# Reshaping a minibinder against a bacterial DUF86 domain-containing protein

The target is a bacterial DUF86 domain-containing protein.

Target sequence: MDTDNTTIHDLLFTLYERTSQTFTKEELEWFAGAIEQAEIVATSLQGAISNAAFLIEQESMLSVKHHMPDLLWSTMHQLDAIRGLLHVGGSAAYRLRHPEKFEKKESKPTADIEQLRKQV

Starting binder: MSDVYDAAEIILEPFVERLLAADDPEDAELARAARTSFRAFVRAARSSDDDDDDDEEESSDDRFRRSQRASSALRRFLRRLRRR

The two are predicted to dock like this:
Amino acid sequence: MDTDNTTIHDLLFTLYERTSQTFTKEELEWFAGAIEQAEIVATSLQGAISNAAFLIEQESMLSVKHHMPDLLWSTMHQLDAIRGLLHVGGSAAYRLRHPEKFEKKESKPTADIEQLRKQV
Amino acid sequence: MSDVYDAAEIILEPFVERLLAADDPEDAELARAARTSFRAFVRAARSSDDDDDDDEEESSDDRFRRSQRASSALRRFLRRLRRR
């Protein structure tokens, strides 16, 4: 009944929630970029699944049975991570759009975090 | 370096760095445990493609259980994280 294999999603968002009061507007803008990263990796995953579907149409049922479980588990774990990126990025974007709902929180960003350059 | 696990790591690291910089032993332990749990999960998720089945005849049930074990350890850590 524990149907959750969403562990990376939960890790990322739980850490975001515990630290989000300390992020500056600039840091939130950086986290909102996770939405774009989620789209990029979801597009790659979609292409991989499309290629696999094409190959499955050309393969024997024995070969399909041998490889399908690994494909399904890998896809599930990648979707879990994508959900984590979307949850963190979406929450940061929401906070940027509604600063008045979060103004009472005292934010004390560390200088090291604020100087973190973007990685592409 | 655009795979999903690399992207997740990039997002995870600022949380870890913020907690380590907080100068609180409890936060530092949390940061290290989160990084360790994440890396262990990713290692298991990637290397399952590479592992021999040295066990006695690995079935699809055995493979499923191994994947669930990796997930369960991280879920146990996350439940403790949420309670703090």
């Amino acid at each position: 009944m524990d149907t959750d294999n969403t562990t990376i999603h939960d890790l990322l968002f739980t850490l975001y929630e515990r630290t989000s009061q300390t992020f500056t507007k600039e840091e939130l803008e950086w986290f909102a970029g996770a939405i774009e990263q989620a789209e990029i990796v979801a597009t790659s995953l979609q292409g991989a699944i499309s290629n696999a579907a094409f190959l499955i149409e050309q393969e024997s049922m024995l070969s399909v049975k041998h490889h399908m479980p690994d494909l399904l588990w890998s896809t599930m774990h990648q979707l879990d991570a994508i959900r984590g990126l979307l949850h963190v990025g979406g929450s940061a974007a929401y906070r940027l759009r509604h600063p008045e709902k979060f103004e009472k929180k005292e934010s004390k960003p560390t200088a090291d975090i604020e100087q973190l350059r973007k990685q592409v | 370096m655009s795979d999903v696990y690399d992207a997740a790591e990039i997002i995870l690291e600022p949380f870890v760095e913020r907690l380590l910089a907080a100068d609180d032993p409890e936060d530092a332990e949390l940061a290290r445990a989160a990084r360790t749990s994440f890396r262990a999960f990713v290692r298991a998720a990637r290397s399952s493609d590479d592992d021999d089945d040295d066990d006695e005849e690995e079935s699809s049930d055995d493979r499923f259980r191994r994947s669930q074990r990796a997930s369960s350890a991280l879920r146990r850590f996350l439940r403790r994280l949420r309670r703090r």

All structures here are computed, as is every judgment of whether a swap helps or hurts binding; nothing is measured.

## Step 1. R18I and L74Y

Binder R18, on the first helix, lies against target T19, T22 and F23, hydrogen-bonds to T22 and forms a salt bridge with E27. Binder L74, on the third helix, touches target T7.

The pair is predicted to weaken binding, so the starting design remains the template. I18 still reaches target T19 and F23 but cannot make arginine's polar links. The pose shifts, Y74 meets target W30, and binder L78 leaves target T7 and L11. Either swap could be responsible.

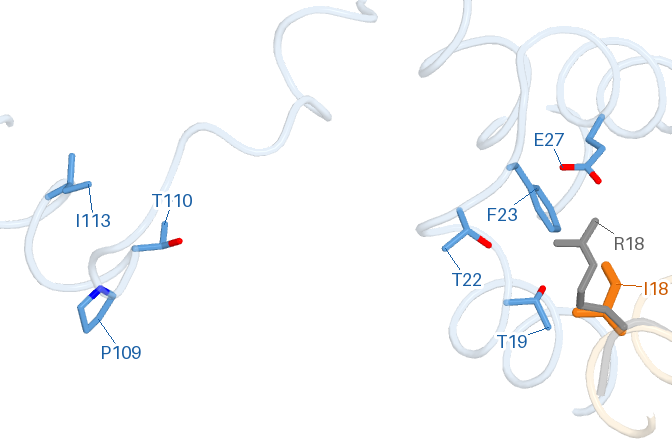
R18I near target T19, T22, F23 and E27, with the old side chain gray, the new one orange and target residues blue. In every panel, a dashed line is a polar contact in that particular model; the text counts only contacts that most of the models share.

## Step 2. V4I and R63M

Binder V4, early in the first helix, rests against target V41, Q78 and A81. Binder R63, on the third, pairs with target D70.

The computed verdict is destabilizing, and neither swap is kept. I4 extends to target I82 and L85, while M63 touches D70 without a charge to offer. The wider hydrophobic contact does not rescue the pair, and the cost cannot be assigned to one swap.

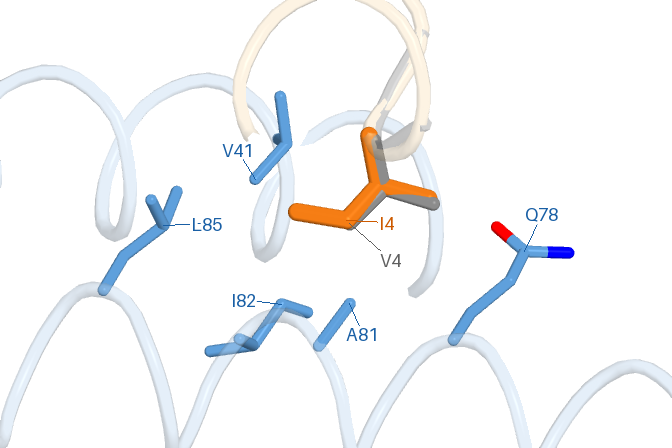
V4I among target V41, Q78, A81, I82 and L85.

## Step 3. F15D

Binder F15 reaches from the first helix into a hydrophobic patch of target L12, L15, Y16, F23, F31 and V88.

As a result of F15D, predicted affinity drops sharply, and the swap is discarded. The binder finds no reliable placement. Burying a carboxylate here would probably strip away its water with no countercharge to compensate.

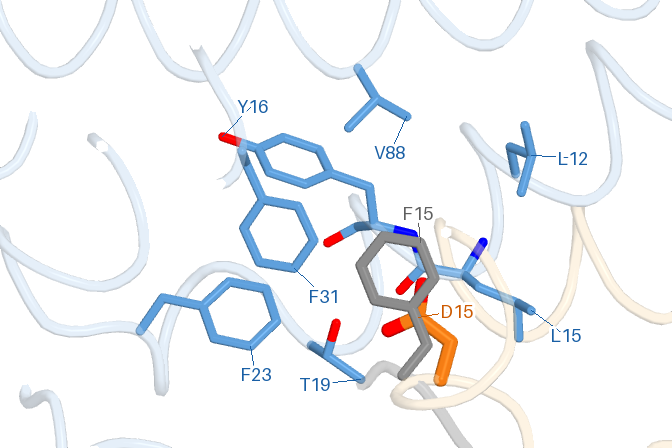
F15D, laid onto the earlier pose, with target L12, L15, Y16, F23, F31 and V88.

## Step 4. F38A and F41L

Both binder phenylalanines project from the second helix. F38 contacts target I8 and L11, and F41 contacts I8 and H77.

Honestly, this mutant looks like a big step backward in the model, and the template stands. No convincing complex emerges. Shrinking both rings plausibly hollows out the packing around target I8, though we cannot tell which matters more.

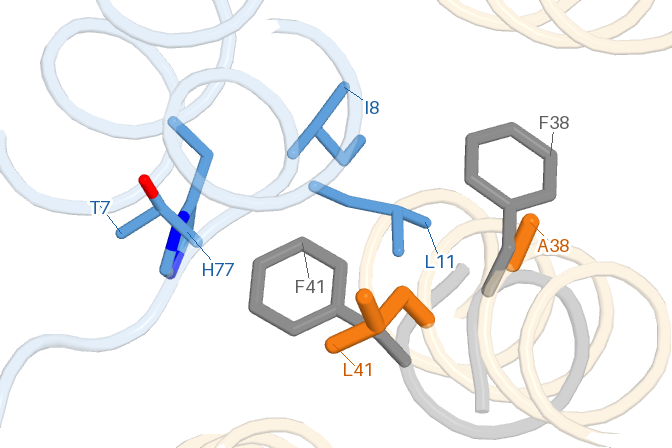
F38A and F41L beside target T7, I8, L11 and H77.

## Step 5. F15L

We return to binder F15, whose ring sits among target L12, L15, Y16, F23, F31 and V88.

Against the template, F15L is predicted to make a better binder, and it becomes the new template. The leucine keeps target L15, Y16, F23 and F31 while giving up L12 and V88, and binder L19 gains target R18. Given the aspartate result, the patch seems to need a hydrophobe, and a smaller one may settle in more comfortably.

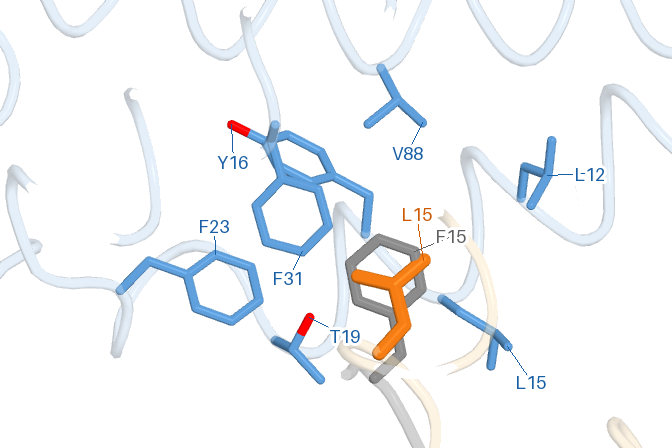
F15L in the patch around target L15, Y16, F23 and F31.

## Step 6. L12W

Binder L12, on the first helix, nestles against target L11 and L12.

L12W greatly weakens predicted binding and is dropped. The model cannot place this binder with confidence. An indole is probably too bulky for such a close meeting of helices.

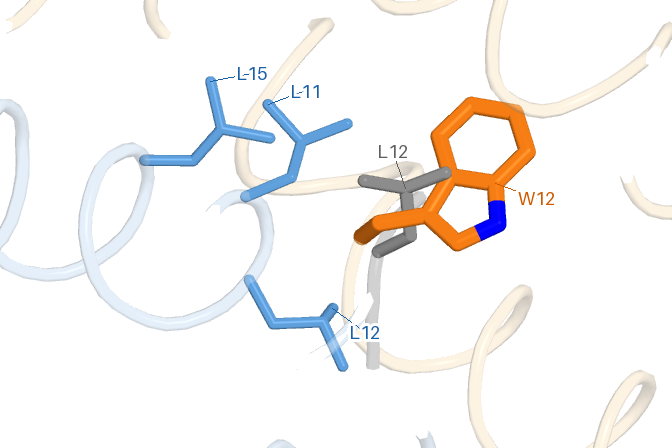
L12W facing target L11, L12 and L15.

## Step 7. Y5H and L12I

Both sites are on the binder's first helix, where Y5 leans on target Q78 and L12 on target L11 and L12.

This variant is modelled as destabilizing, so the template stays. H5 holds no lasting contact, while I12 keeps the old partners and adds target L15. The loss may come from the missing tyrosine contact or from isoleucine's branching close to the backbone.

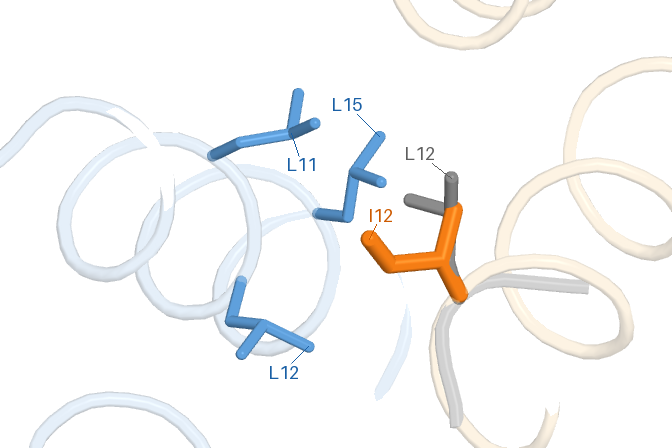
L12I alongside target L11, L12 and L15.

## Step 8. S71K

Binder S71, on the third helix, only grazes target D4, T7 and H77.

With S71K, predicted affinity holds roughly steady, and the template is unchanged. The lysine finds no stable partner, and binder R75 loses a salt bridge to target D4. The added charge appears to buy nothing.

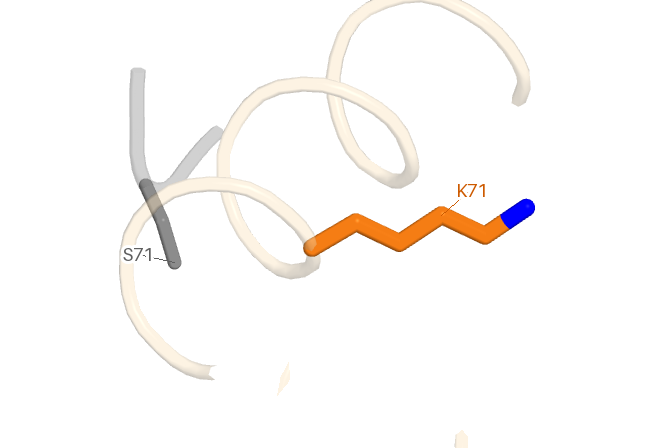
S71K, with the old binder laid onto the new pose and no target residue close enough to draw.

## Step 9. S2N

Binder S2, just ahead of the first helix, brushes target V41.

S2N looks like a wash in the prediction and is not adopted. The asparagine makes no persistent contact, as one might expect when exchanging small polar residues at a chain end.

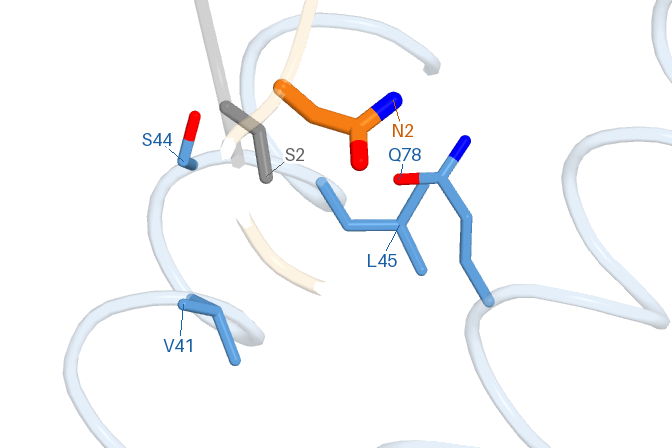
S2N near target V41, S44, L45 and Q78.

## Step 10. I11V and L74M

Binder I11, on the first helix, contacts target F31, A34 and L85. Binder L74, on the third, touches target T7.

The pair is predicted to outperform the template and replaces it. In a shifted pose, V11 keeps target F31 and L85 and trades A34 for L12 and V88, while M74 stays on T7. A shorter side chain and a more flexible one may let the helices seat better, but the credit cannot be divided.

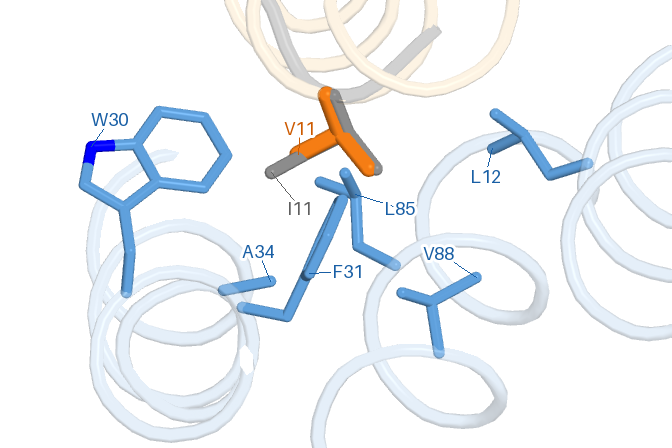
I11V with target L12, F31, A34, L85 and V88.

## Step 11. V11Y and S71D

Binder V11 now sits against target L12, F31, L85 and V88, while binder S71 has no regular partner.

These swaps leave predicted binding essentially unchanged and are not carried forward. The pose moves, and Y11 spreads over target W30, F31, Q37 and L85, hydrogen-bonding to the backbone of G33 and A34. D71 hydrogen-bonds to target S74 and Q78, while binder Y5 loses Q78. The new bonds may merely repay the cost of shedding water from these polar groups.

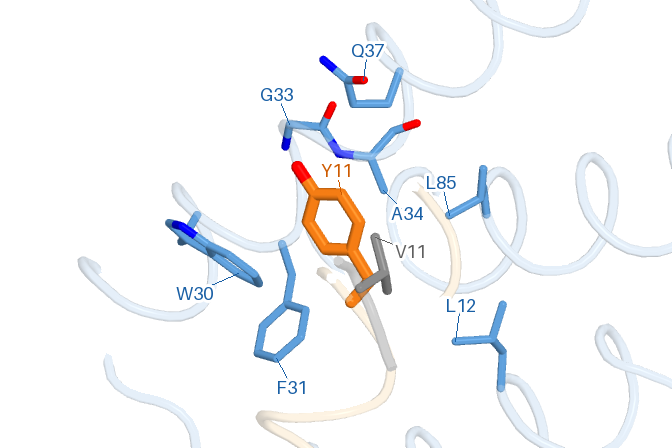
V11Y beside target W30, F31, G33, A34, Q37 and L85.

## Step 12. D54E

Binder D54 lies in the acidic loop before the third helix, without a lasting hold on the target.

The computed effect is neutral, and the template stays. Although the pose shifts, E54 is equally unengaged, so a longer side chain of the same charge seems immaterial here.

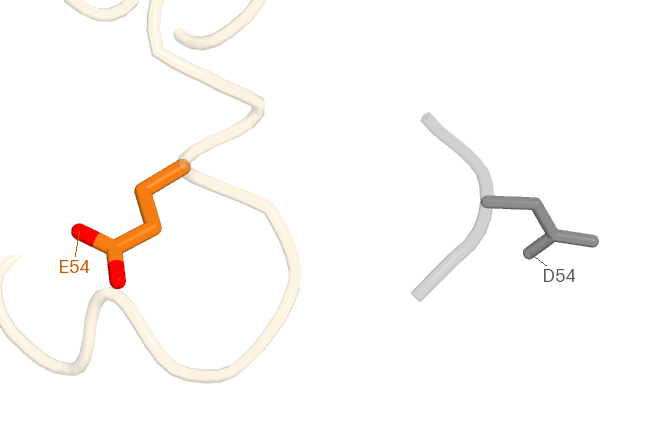
D54E, with the old binder laid onto the new pose and no target residue within drawing range.

## Step 13. R63A and S67H

These sites are a turn apart on the binder's third helix. In the current template, R63 only skims target D70, and S67 makes no consistent contact.

As a result of the two swaps, predicted affinity increases, giving a new template. The pose adjusts, and H67 lies against target W73 and H77 and hydrogen-bonds to D70 and H77. Binder A63 rests on D70, to which binder S48 now hydrogen-bonds. Histidine's polar ring suits this mix of aromatic and acidic neighbors, and alanine may make room, though neither is tested alone.

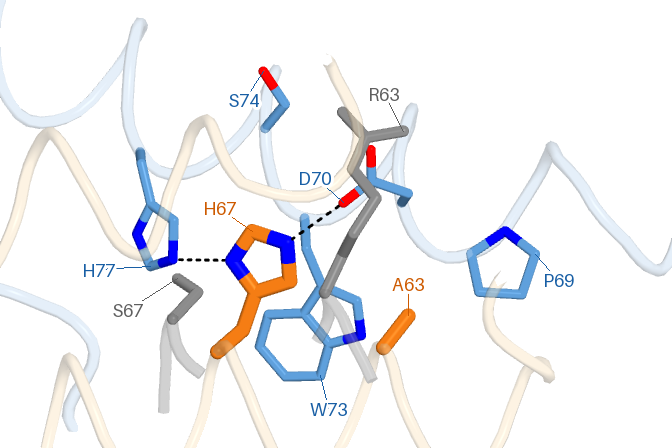
R63A and S67H facing target P69, D70, W73, S74 and H77.

## Step 14. L81F

Binder L81, late in the third helix, contacts target T14 and L15, and its backbone hydrogen-bonds to target R18.

L81F looks like a major setback in the model and is set aside. F81 loses those interactions and only glances off target R18, while binder R82 loses its packing against target D10. The rigid ring probably cannot fit where leucine does.

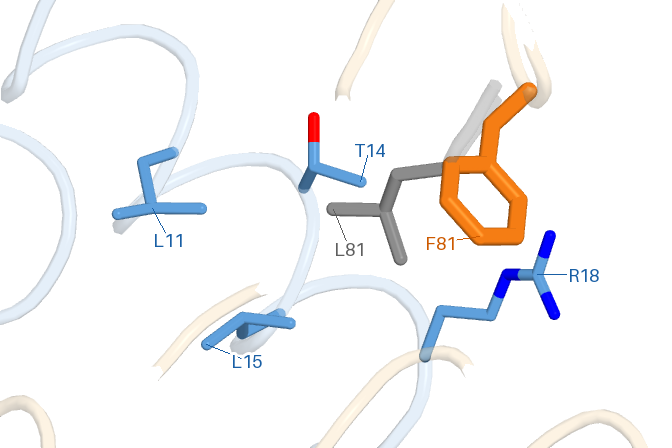
L81F near target L11, T14, L15 and R18.

## Step 15. D52E and R75K

Binder D52, in the acidic loop, has no steady partner. Binder R75, on the third helix, touches target D4 and hydrogen-bonds to its backbone.

The variant is predicted to bind about as well as the template, which is retained. E52 stays unengaged, while K75 preserves the backbone bond and forms a salt bridge with target D2. Either positive side chain seems to serve at this acidic end of the target.

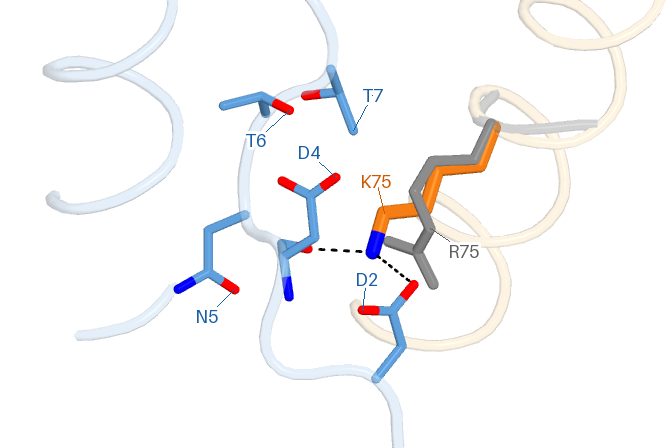
R75K with target D2, D4, N5, T6 and T7.

## Step 16. R18V and M74L

Binder R18 still lies along target T19, T22 and F23, bonding to T22 and E27. Binder M74 contacts target T7 and L11.

Together the swaps severely weaken predicted binding, and both are dropped. V18 retains only target T19, L74 exchanges target L11 for I8, and binder H67 loses its hydrogen bond to target H77. As in step 1, losing arginine's polar network is a likely cause, but position 74 changes both times and may share the blame.

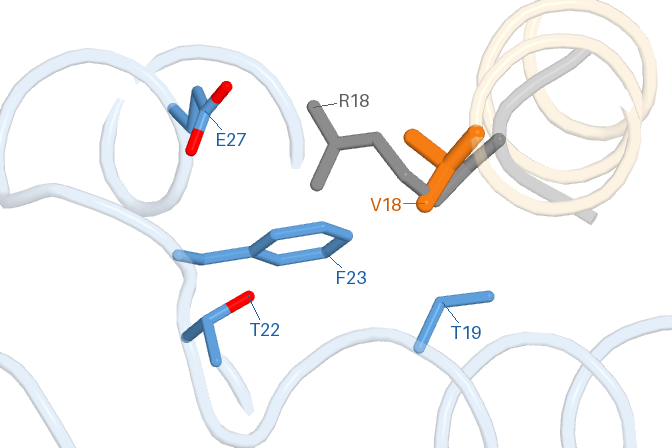
R18V next to target T19, T22, F23 and E27.

## Step 17. V4A and F64H

Binder V4 touches target V41, Q78 and I82, and binder F64, on the third helix, leans on target W73.

The modelled verdict is neutral, so the template stands. A4 and H64 keep the same partners, and binder Q68 also reaches W73. Position 4 apparently needs little bulk, and a smaller ring seems adequate at 64.

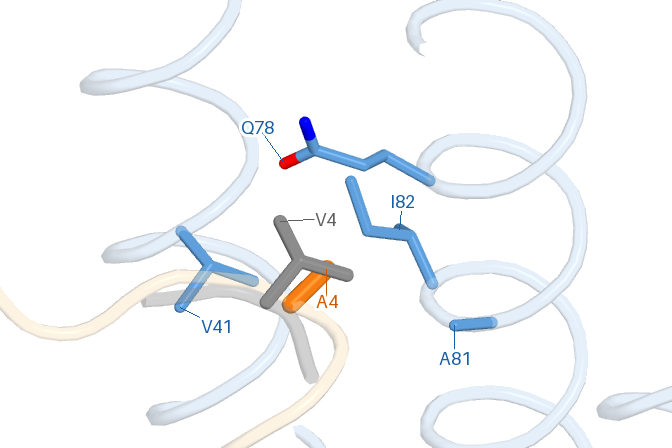
V4A among target V41, Q78, A81 and I82.

## Step 18. A63P and R66G

Near the start of the binder's third helix, A63 rests on target D70 and R66 forms a salt bridge with it.

With these swaps, predicted affinity decreases, and the template is kept. The pose shifts, and neither new residue holds on to the target. Beyond the lost salt bridge, proline and glycine may both unsettle the helix.

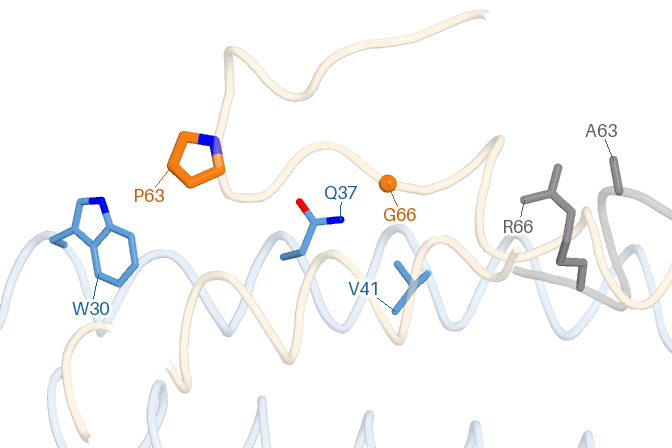
A63P and R66G, with the old binder laid onto the new pose, shown with target W30, Q37 and V41.

## What this target wants

The best design comes from step 13 and carries I11V, F15L, R63A, S67H and L74M. It is predicted to bind far better than the start, with a confidently modelled interface.

Final binder: MSDVYDAAEIVLEPLVERLLAADDPEDAELARAARTSFRAFVRAARSSDDDDDDDEEESSDDAFRRHQRASSAMRRFLRRLRRR

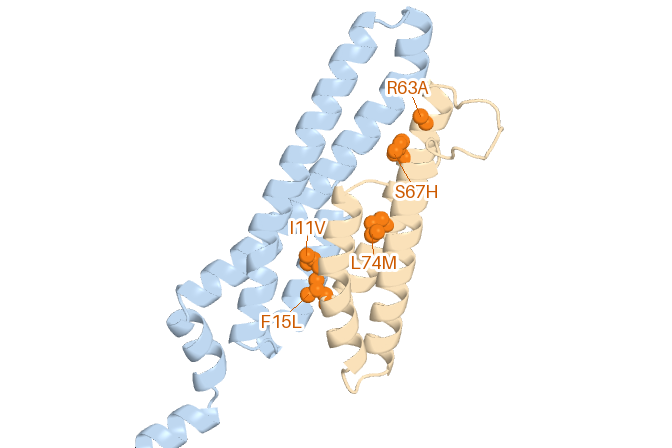
The final complex, with the target pale blue, the binder pale orange and side chains that differ from the start as orange spheres.

The predictions favor a hydrophobic core of moderately sized side chains. Binder V11 faces target F31 and L85, binder L12 meets target L11 and L12, and binder L15 fills the patch around target Y16, F23 and F31. Binder M74 covers target T7 and L11, and binder L81 fits against target T14 and L15. Binder F38 and F41, around target I8, are best left aromatic, although they are only tested together.

Around that core, the favored designs keep binder R18 against target T22 and E27, and combine binder A63, R66 and H67 near target D70, W73 and H77. The evidence for these residues also comes from paired swaps. Binder positions 2, 52, 54, 64, 71 and 75 appear tolerant of the swaps tried.

The models argue against an acid at binder position 15, large rings at 12 or 81, a short hydrophobe replacing binder R18, and proline with glycine at 63 and 66. Extra contacts alone do not ensure better predicted binding: this target seems to care more about how well a side chain fits than how much it touches.